How does a small protein grip a surface that mixes oily side chains, exposed backbone and charged groups? Burying hydrocarbon is favorable, but any polar group stripped of water needs a new partner. This is the puzzle posed by a site of helices, strand and loop on the YbaB/EbfC family nucleoid-associated protein of Mycobacteroides abscessus.

Target sequence: MNGDLTALVSMVSGACRAMEAWNEQRAAGRAVSPGGEVTVAVDRRGELVSLQLRPSTTRQVPYEVLESLINATIAEATLRAFSAPLAQVS

Starting minibinder, 90 residues: SNPYLVRQISPEELEEVLEIIEEDSDDEELIEEIEEIVEIDPDIEIILLAQREADPDYSSVYVFIIFDDGENFLARFRVRPERAEEIFRN

Here is the predicted structure of the unmutated complex.
Amino acid sequence: MNGDLTALVSMVSGACRAMEAWNEQRAAGRAVSPGGEVTVAVDRRGELVSLQLRPSTTRQVPYEVLESLINATIAEATLRAFSAPLAQVS
Amino acid sequence: SNPYLVRQISPEELEEVLEIIEEDSDDEELIEEIEEIVEIDPDIEIILLAQREADPDYSSVYVFIIFDDGENFLARFRVRPERAEEIFRN
Repeated sequence: MNGDLTALVSMVSGACRAMEAWNEQRAAGRAVSPGGEVTVAVDRRGELVSLQLRPSTTRQVPYEVLESLINATIAEATLRAFSAPLAQVS
Repeated sequence: SNPYLVRQISPEELEEVLEIIEEDSDDEELIEEIEEIVEIDPDIEIILLAQREADPDYSSVYVFIIFDDGENFLARFRVRPERAEEIFRN
């Protein structure tokens, strides 16, 4: 589960080894917060399929700000997913 | 889409949360994997996220784990909305 795989979004979905961490069929939109603290990917429904926090973000960012930052980043990724002409965005 | 609730919790709280999730989820292997992670590495940081799905019968609950080495792990569970409310209420 760990190692190169940063998310256990669909481990049992039959991921191909070559397509594993960047299975474009599920990710439809991606976004990074302005400061680089939060990186997300969502599918076409806006469901979170990938989340990454830069190390130490939980200590350096006040919690209320972190929640807002995560939601804003997801909203941006979702907007991009709905704006993409195809399901695959990378 | 609905906003994500975000909550940082302790490993002890995560164990309680997993018991609640297990009532609605059949993903026993994923639950066991998370339980093993908590037993092996007590220094992890844990963030819960939850979102009401567009389907009103469901909410998604995410367990996001940050390891000391900076690797991340994200698991998703689908539960009834009242289960997610129970988790985030306390």

All structures and binding effects here are computed predictions, not measurements. Each variant is made from and compared with the template, the best design so far, which changes only where stated. Replacements are always in the binder, and their contact partners belong to the target.

Problem: Tyr62 rests on Leu48 and hydrogen-bonds to its backbone, while Phe64 covers Leu51 and Leu53. What follows from changing tyrosine 62 to glutamine and phenylalanine 64 to serine?

Solution: Predicted affinity falls. Gln62 keeps the Leu48 contact without the hydrogen bond, and Ser64 only grazes Leu51. Polar side chains probably cover these leucines poorly.

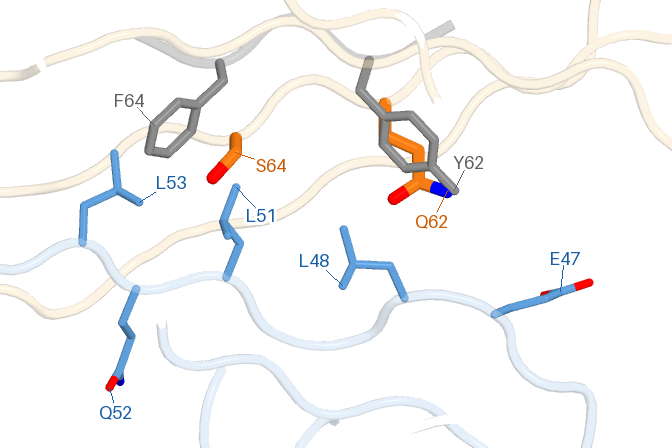
Phenylalanine 64 to serine and tyrosine 62 to glutamine near target Leu48, Leu51 and Leu53, with old side chains gray, new ones orange and target residues blue. Only one of the repeated predictions is pictured each time, with dashes for its possible hydrogen bonds; the text goes by what most predictions agree on, which may be fewer bonds.

Problem: Gln8 brushes Tyr63, and Glu33 and Phe73 have no lasting partners. What if we change glutamine 8 to histidine, glutamate 33 to isoleucine and phenylalanine 73 to aspartate?

Solution: This is predicted to impair binding severely. His8 meets Tyr63, Ile33 meets Val12 and Asp73 skims Ser13, but the binder shifts, losing hydrogen bonds to target Glu67 and Leu48. A charge replacing an aromatic ring may be responsible, though it is not tested alone.

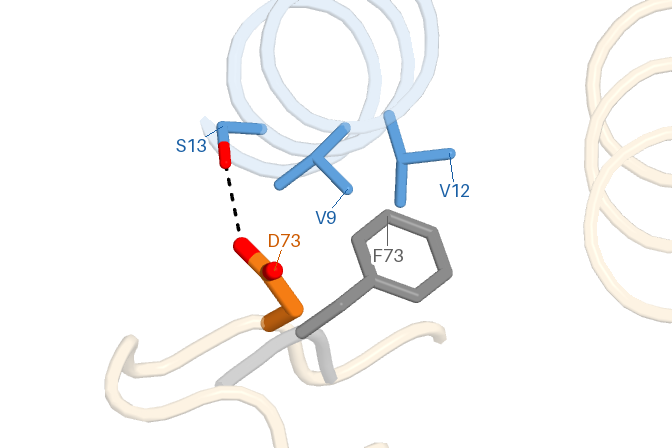
Phenylalanine 73 to aspartate near target Val9, Val12 and Ser13, with the old binder overlaid on the new pose.

Problem: Leu74 lies across Leu48, Val49 and Ser50, while Phe67 and Phe73 lack stable contacts. How do phenylalanine 67 to tyrosine, phenylalanine 73 to methionine and leucine 74 to valine fare?

Solution: Predicted affinity falls. In the repositioned binder, Met73 reaches Val12 and Cys16, but Tyr67 only grazes Val12, and Val74 trades its strand contacts for a faint touch on Met19. That loss plausibly outweighs the gains.

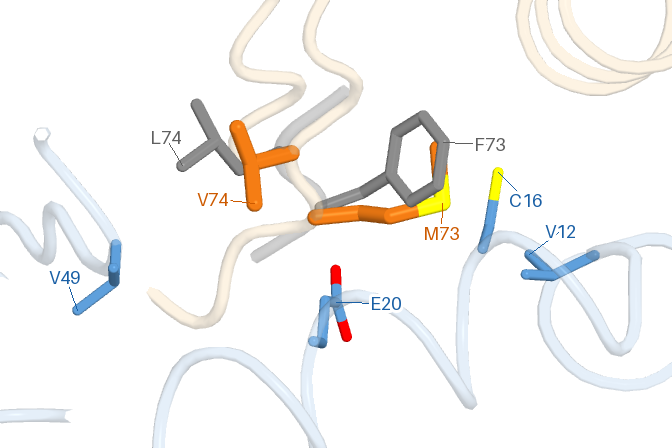
Leucine 74 to valine and phenylalanine 73 to methionine near target Val12, Cys16 and Val49, with the old binder overlaid on the new pose.

Problem: Arg7 hydrogen-bonds through its backbone to Tyr63, Glu33 is unengaged, and Phe64 covers Leu51 and Leu53. What about arginine 7 to alanine, glutamate 33 to lysine and phenylalanine 64 to aspartate?

Solution: Together they are predicted to impair binding. The binder moves and Lys33 finds Val12, but Ala7 hardly reaches Tyr63 and Asp64 merely brushes Leu48. A carboxylate likely suits the leucine patch badly.

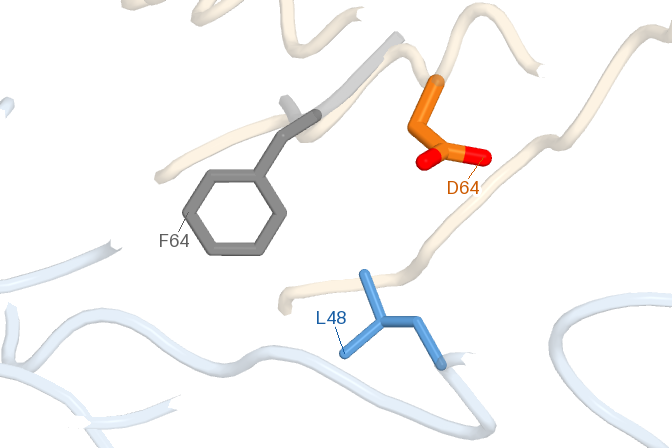
Phenylalanine 64 to aspartate near target Leu48, with the old binder overlaid on the new pose.

Problem: Tyr4, in a loop, contacts Leu48 and Ile74 and hydrogen-bonds to Gly46 and Asn71, while Arg7 bonds to Tyr63. What do tyrosine 4 to arginine and arginine 7 to valine do?

Solution: Predicted affinity falls steeply. Arg4 keeps only Gly46 and Ile74, Val7 skims Glu67, and the displaced binder loses hydrogen bonds to target Glu67 and Thr58. Its amino-terminal segment seems to act as an anchor.

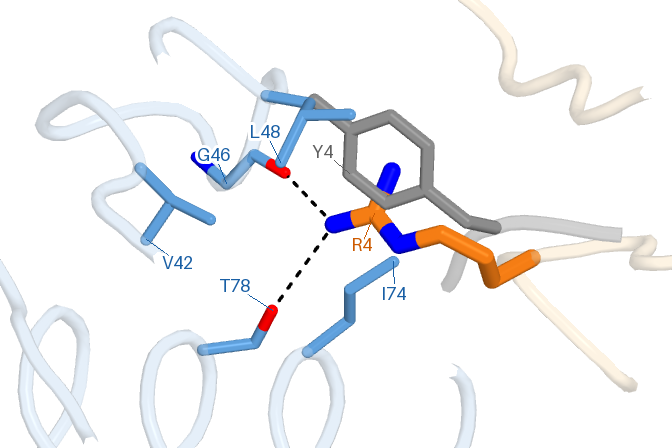
Tyrosine 4 to arginine near target Gly46, Leu48 and Ile74, with the old binder overlaid on the new pose.

Problem: Leu74, on the binder's fourth strand, spans Leu48, Val49 and Ser50. Does leucine 74 to isoleucine matter?

Solution: It is predicted to impair binding. Ile74 retains only Leu48. The two side chains are isomers, so shape is the likely cause: isoleucine branches nearer the backbone.

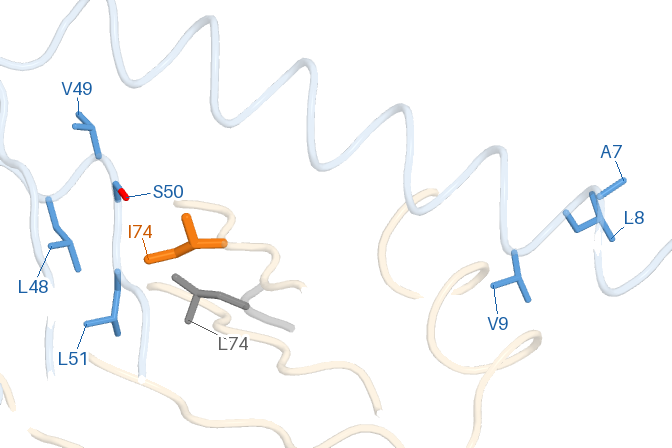
Leucine 74 to isoleucine beside target Leu48, Val49 and Ser50.

Problem: Arg76 lies against Glu47 and forms a salt bridge with it. What happens with arginine 76 to tryptophan?

Solution: Predicted affinity falls. Trp76 finds no lasting partner, the binder shifts, and its Leu74 leaves target Leu48. The charge pair probably helps position this strand.

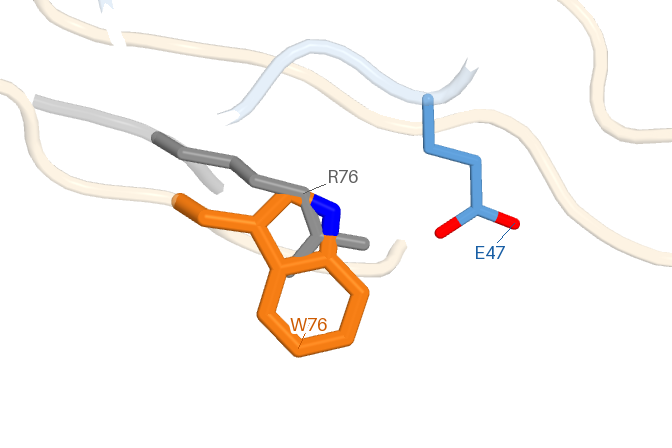
Arginine 76 to tryptophan near target Glu47.

Problem: Tyr4 sets its ring against Leu48 and Ile74 and its hydroxyl against the Gly46 backbone. What of tyrosine 4 to tryptophan?

Solution: Predicted affinity is about unchanged. Trp4 keeps both hydrophobic contacts and the backbone bond to Asn71. The Gly46 bond goes, as does binder Val6's bond to Glu67, suggesting that aromatic packing can suffice here.

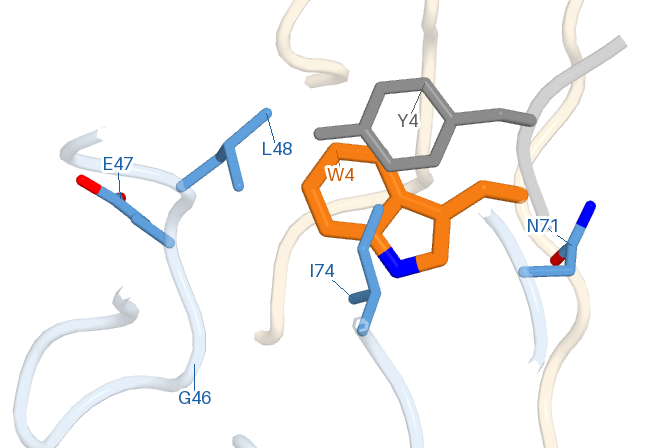
Tyrosine 4 to tryptophan among target Gly46, Leu48, Asn71 and Ile74.

Problem: Tyr62 and Leu74 both contact Leu48, and Phe67 has no regular partner. What comes of tyrosine 62 to arginine, phenylalanine 67 to leucine and leucine 74 to isoleucine?

Solution: The combination is predicted to impair binding. Arg62 preserves tyrosine's contacts and Leu67 stays unengaged, but in the altered pose Ile74 only grazes Glu20 and Leu48. Isoleucine, already unfavorable alone, could explain this.

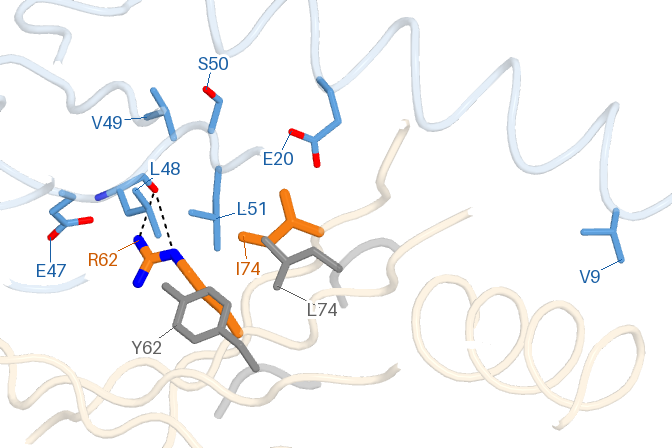
Leucine 74 to isoleucine and tyrosine 62 to arginine near target Glu20 and Leu48.

Problem: Val6 lies against Tyr63 and Glu67, bonding to both through its backbone, and Asn72 touches Gln52. How do valine 6 to histidine and asparagine 72 to serine compare?

Solution: Predicted affinity falls. His6 contacts Glu67, Ile70 and Asn71, hydrogen-bonding to the last, while Ser72 skims Leu51. The binder slides, and its new contacts apparently fail to repay the lost backbone bonds.

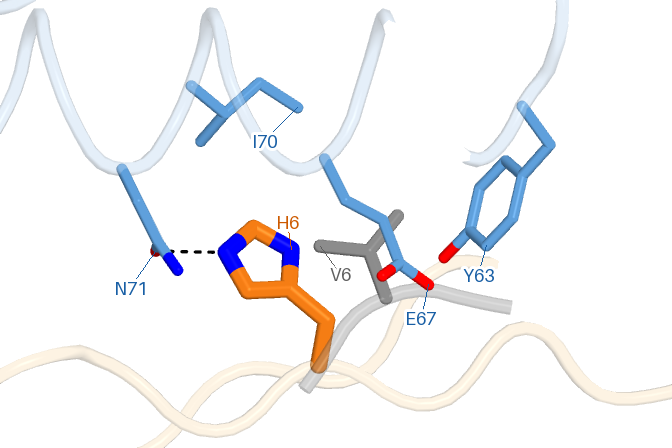
Valine 6 to histidine among target Tyr63, Glu67, Ile70 and Asn71.

Problem: Phe64 covers Leu51 and Leu53, and Gly70 has no consistent contact. What if we change phenylalanine 64 to valine and glycine 70 to serine?

Solution: Predicted affinity rises, and this variant becomes the template. Val64 only brushes Leu51, as Ser70 does Gln52, so local contacts do not explain the gain. Changes elsewhere may contribute: binder Ile40 meets target Val12, and binder Asn72 bonds to the Leu51 backbone.

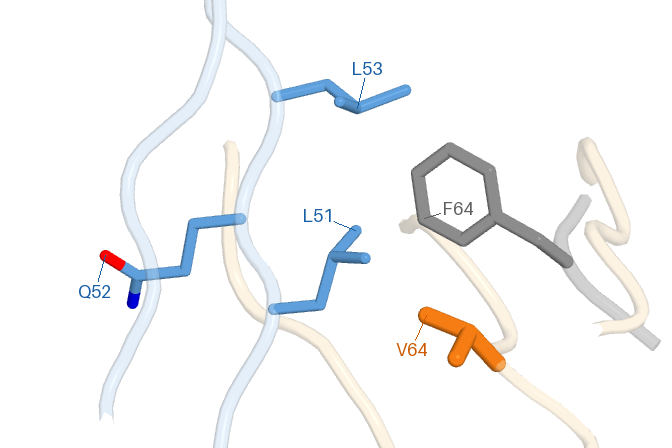
Phenylalanine 64 to valine beside target Leu51, Gln52 and Leu53.

Problem: Glu33, on the binder's second helix, now grazes Ala15. What does glutamate 33 to leucine do?

Solution: It is predicted to improve binding and joins the template. Leu33 settles on Val12 and Ala15, and binder Leu30 gains Met19. This nonpolar face of the target helix presumably prefers hydrocarbon to a carboxylate.

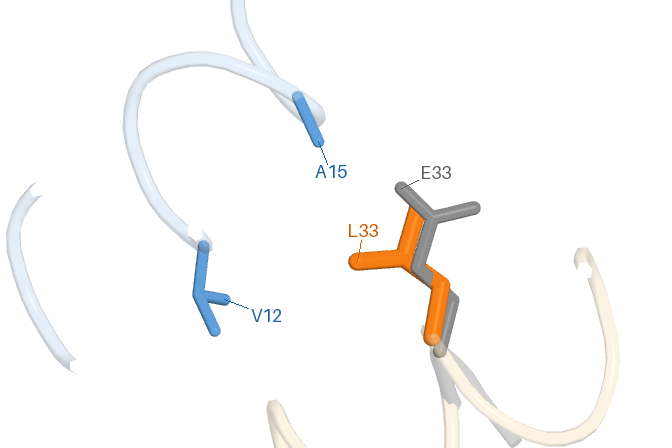
Glutamate 33 to leucine beside target Val12 and Ala15.

Problem: Leu30 touches Met19, Leu74 spans Leu48 through Ser50, and Arg76 pairs with Glu47. What follows from leucine 30 to phenylalanine, leucine 74 to valine and arginine 76 to phenylalanine?

Solution: Predicted affinity falls sharply. Phe30 keeps Met19, but Val74 holds only Ser50 and Phe76 cannot form the salt bridge. The losses at 74 and 76 probably compound.

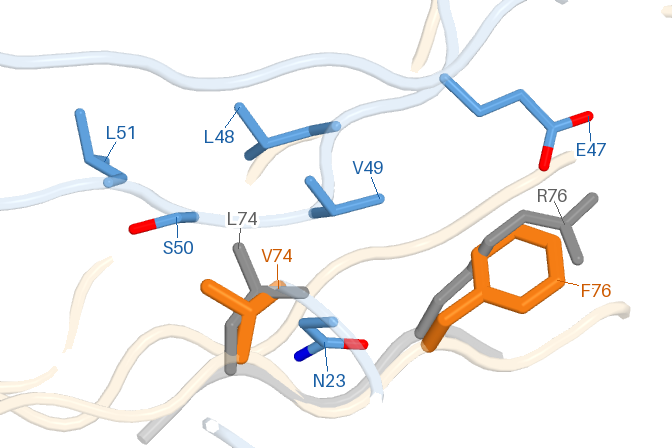
Leucine 74 to valine and arginine 76 to phenylalanine along target Glu47 through Leu51.

Problem: Asp41 has no stable partner, Val64 rests on Leu51, and Asn72 touches Gln52 and bonds to the Leu51 backbone. What about aspartate 41 to phenylalanine, valine 64 to phenylalanine and asparagine 72 to lysine?

Solution: The set is predicted to improve binding, and all three enter the template. Phe41 meets Val9, Phe64 again covers Leu51 and Leu53, and Lys72 lies along Leu51 and Gln52 while forming a salt bridge with Glu20. Both burial and charge pairing may help, in unknown shares.

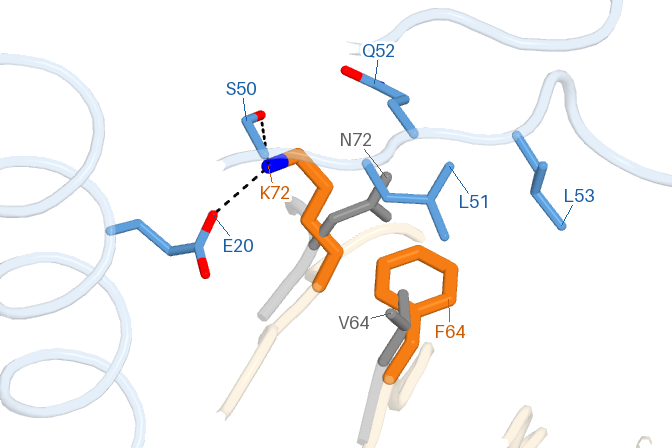
Asparagine 72 to lysine and valine 64 to phenylalanine near target Glu20, Leu51, Gln52 and Leu53.

Problem: Tyr4 contacts Leu48 and Ile74, with a backbone bond to Asn71. How does tyrosine 4 to threonine fare?

Solution: Predicted affinity falls. Thr4 keeps Asn71 and Ile74 but misses Leu48, probably because it lacks the reach of an aromatic ring.

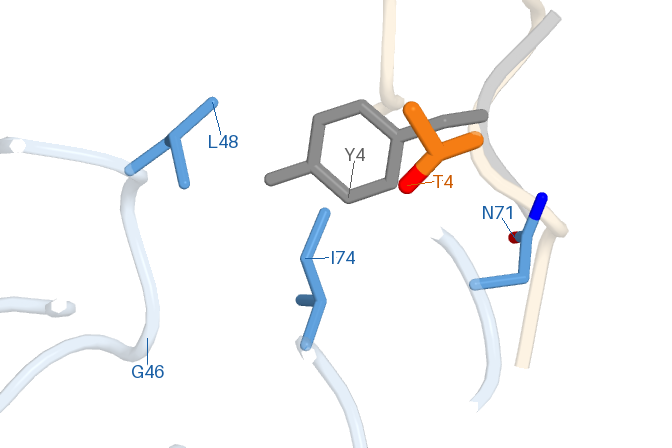
Tyrosine 4 to threonine near target Leu48, Asn71 and Ile74.

Problem: Leu49, on the binder's second strand, touches Leu51, while Leu74 spans Leu48 through Ser50 and now bonds through its backbone to Glu20. What do leucine 49 to proline and leucine 74 to phenylalanine do?

Solution: They are predicted to impair binding greatly. Pro49 scarcely reaches Leu51, and Phe74 loses Ser50 and Glu20. Proline, lacking an amide hydrogen, may disturb the sheet, and the ring may fit poorly.

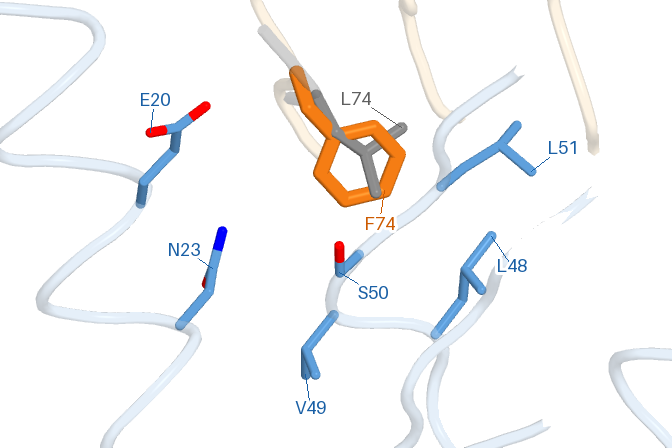
Leucine 74 to phenylalanine near target Glu20, Leu48, Val49 and Ser50.

Problem: Leu49 contacts Leu51, and Phe73 now lies on Cys16 and Met19. What happens with leucine 49 to valine and phenylalanine 73 to alanine?

Solution: Predicted affinity falls a long way. The binder's Val49 switches to Leu48, and Ala73 keeps only Cys16. Trimming both side chains likely leaves hydrophobic surface uncovered.

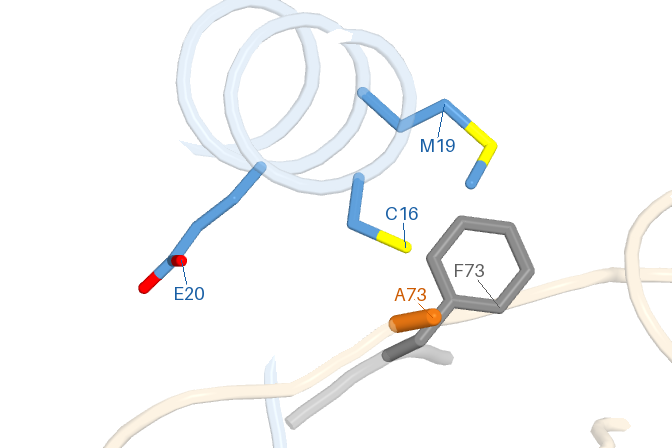
Phenylalanine 73 to alanine beside target Cys16, Met19 and Glu20.

Problem: Glu71 forms a salt bridge with Arg17, and Leu74 engages Glu20 and Leu48 through Ser50. What of glutamate 71 to tryptophan and leucine 74 to tryptophan?

Solution: The pair is predicted to impair binding severely. Trp71 exchanges the salt bridge for Ser13 and Cys16, while Trp74 contacts Asn23 and bonds to the backbone of target Val49. Binder Leu30 and Leu33 lose contacts on the target helix, suggesting that the bulky rings wedge it away.

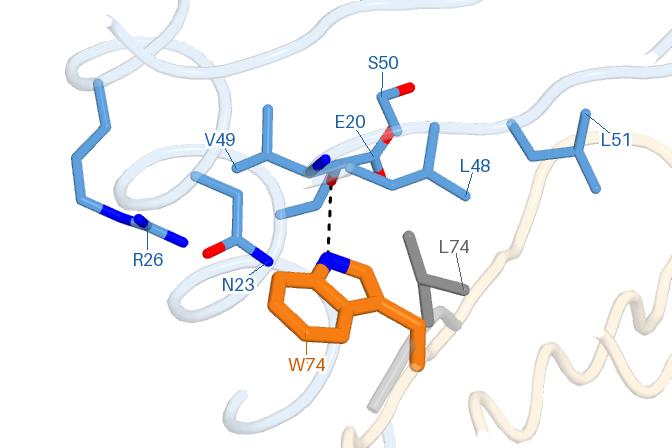
Leucine 74 to tryptophan near target Glu20, Asn23 and Val49.

Problem: Leu49 sits against Leu51. What does leucine 49 to phenylalanine bring?

Solution: Predicted affinity falls. Phe49 keeps Leu51 and adds Ile70, while binder Arg76 loses its packing against Glu47. The contacts offer no clear explanation, though crowding is possible.

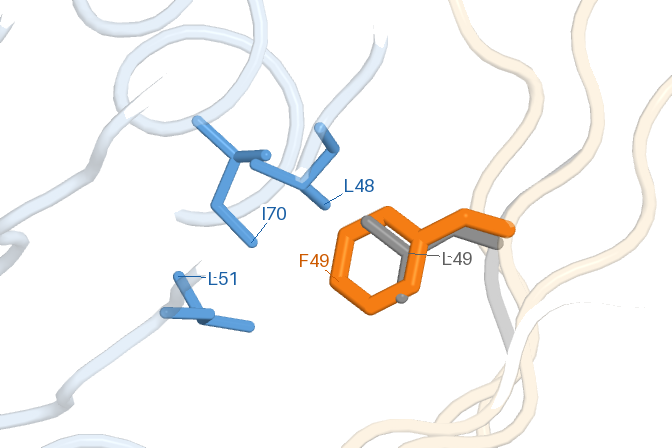
Leucine 49 to phenylalanine among target Leu48, Leu51 and Ile70.

The best design carries glutamate 33 to leucine, aspartate 41 to phenylalanine, glycine 70 to serine and asparagine 72 to lysine, with Phe64 restored. Its predicted affinity is far above that of the start, and its interface is modelled with confidence.

Final sequence: SNPYLVRQISPEELEEVLEIIEEDSDDEELIELIEEIVEIFPDIEIILLAQREADPDYSSVYVFIIFDDSEKFLARFRVRPERAEEIFRN

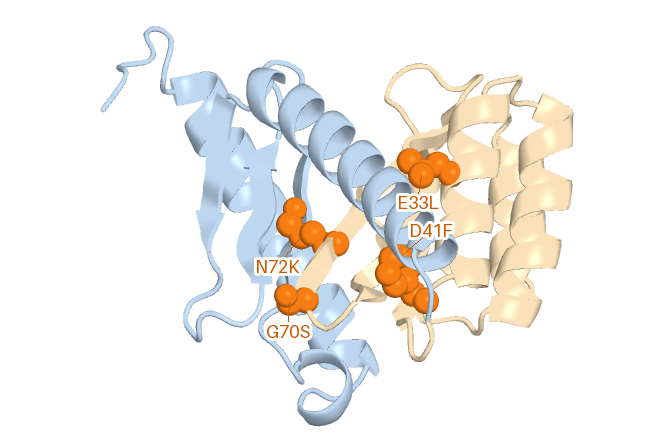
The final complex, with the target pale blue, the binder pale orange and side chains that differ from the start as orange spheres.

What, then, does this target want? Along its Leu48 to Leu53 stretch, the predictions favor well-fitted hydrophobic groups: leucine at binder positions 49 and 74, and a nonpolar residue at 64, where both phenylalanine and valine appear in improved variants. They favor an aromatic ring at binder position 4 against target Leu48 and Ile74, with binder Val6 offering its backbone to Tyr63 and Glu67.

On the target helix from Val9 to Met19, the predictions favor nonpolar cover from binder Leu33 and, less certainly, Phe41 and Phe73. They also favor complementary charges: most clearly binder Arg76 opposite Glu47, and probably Lys72 opposite Glu20 and Glu71 opposite Arg17. They argue against small polar or acidic groups on the leucine patch, proline in the sheet, aromatic rings in place of salt bridges, and shrinking, enlarging or rebranching the two fitted leucines.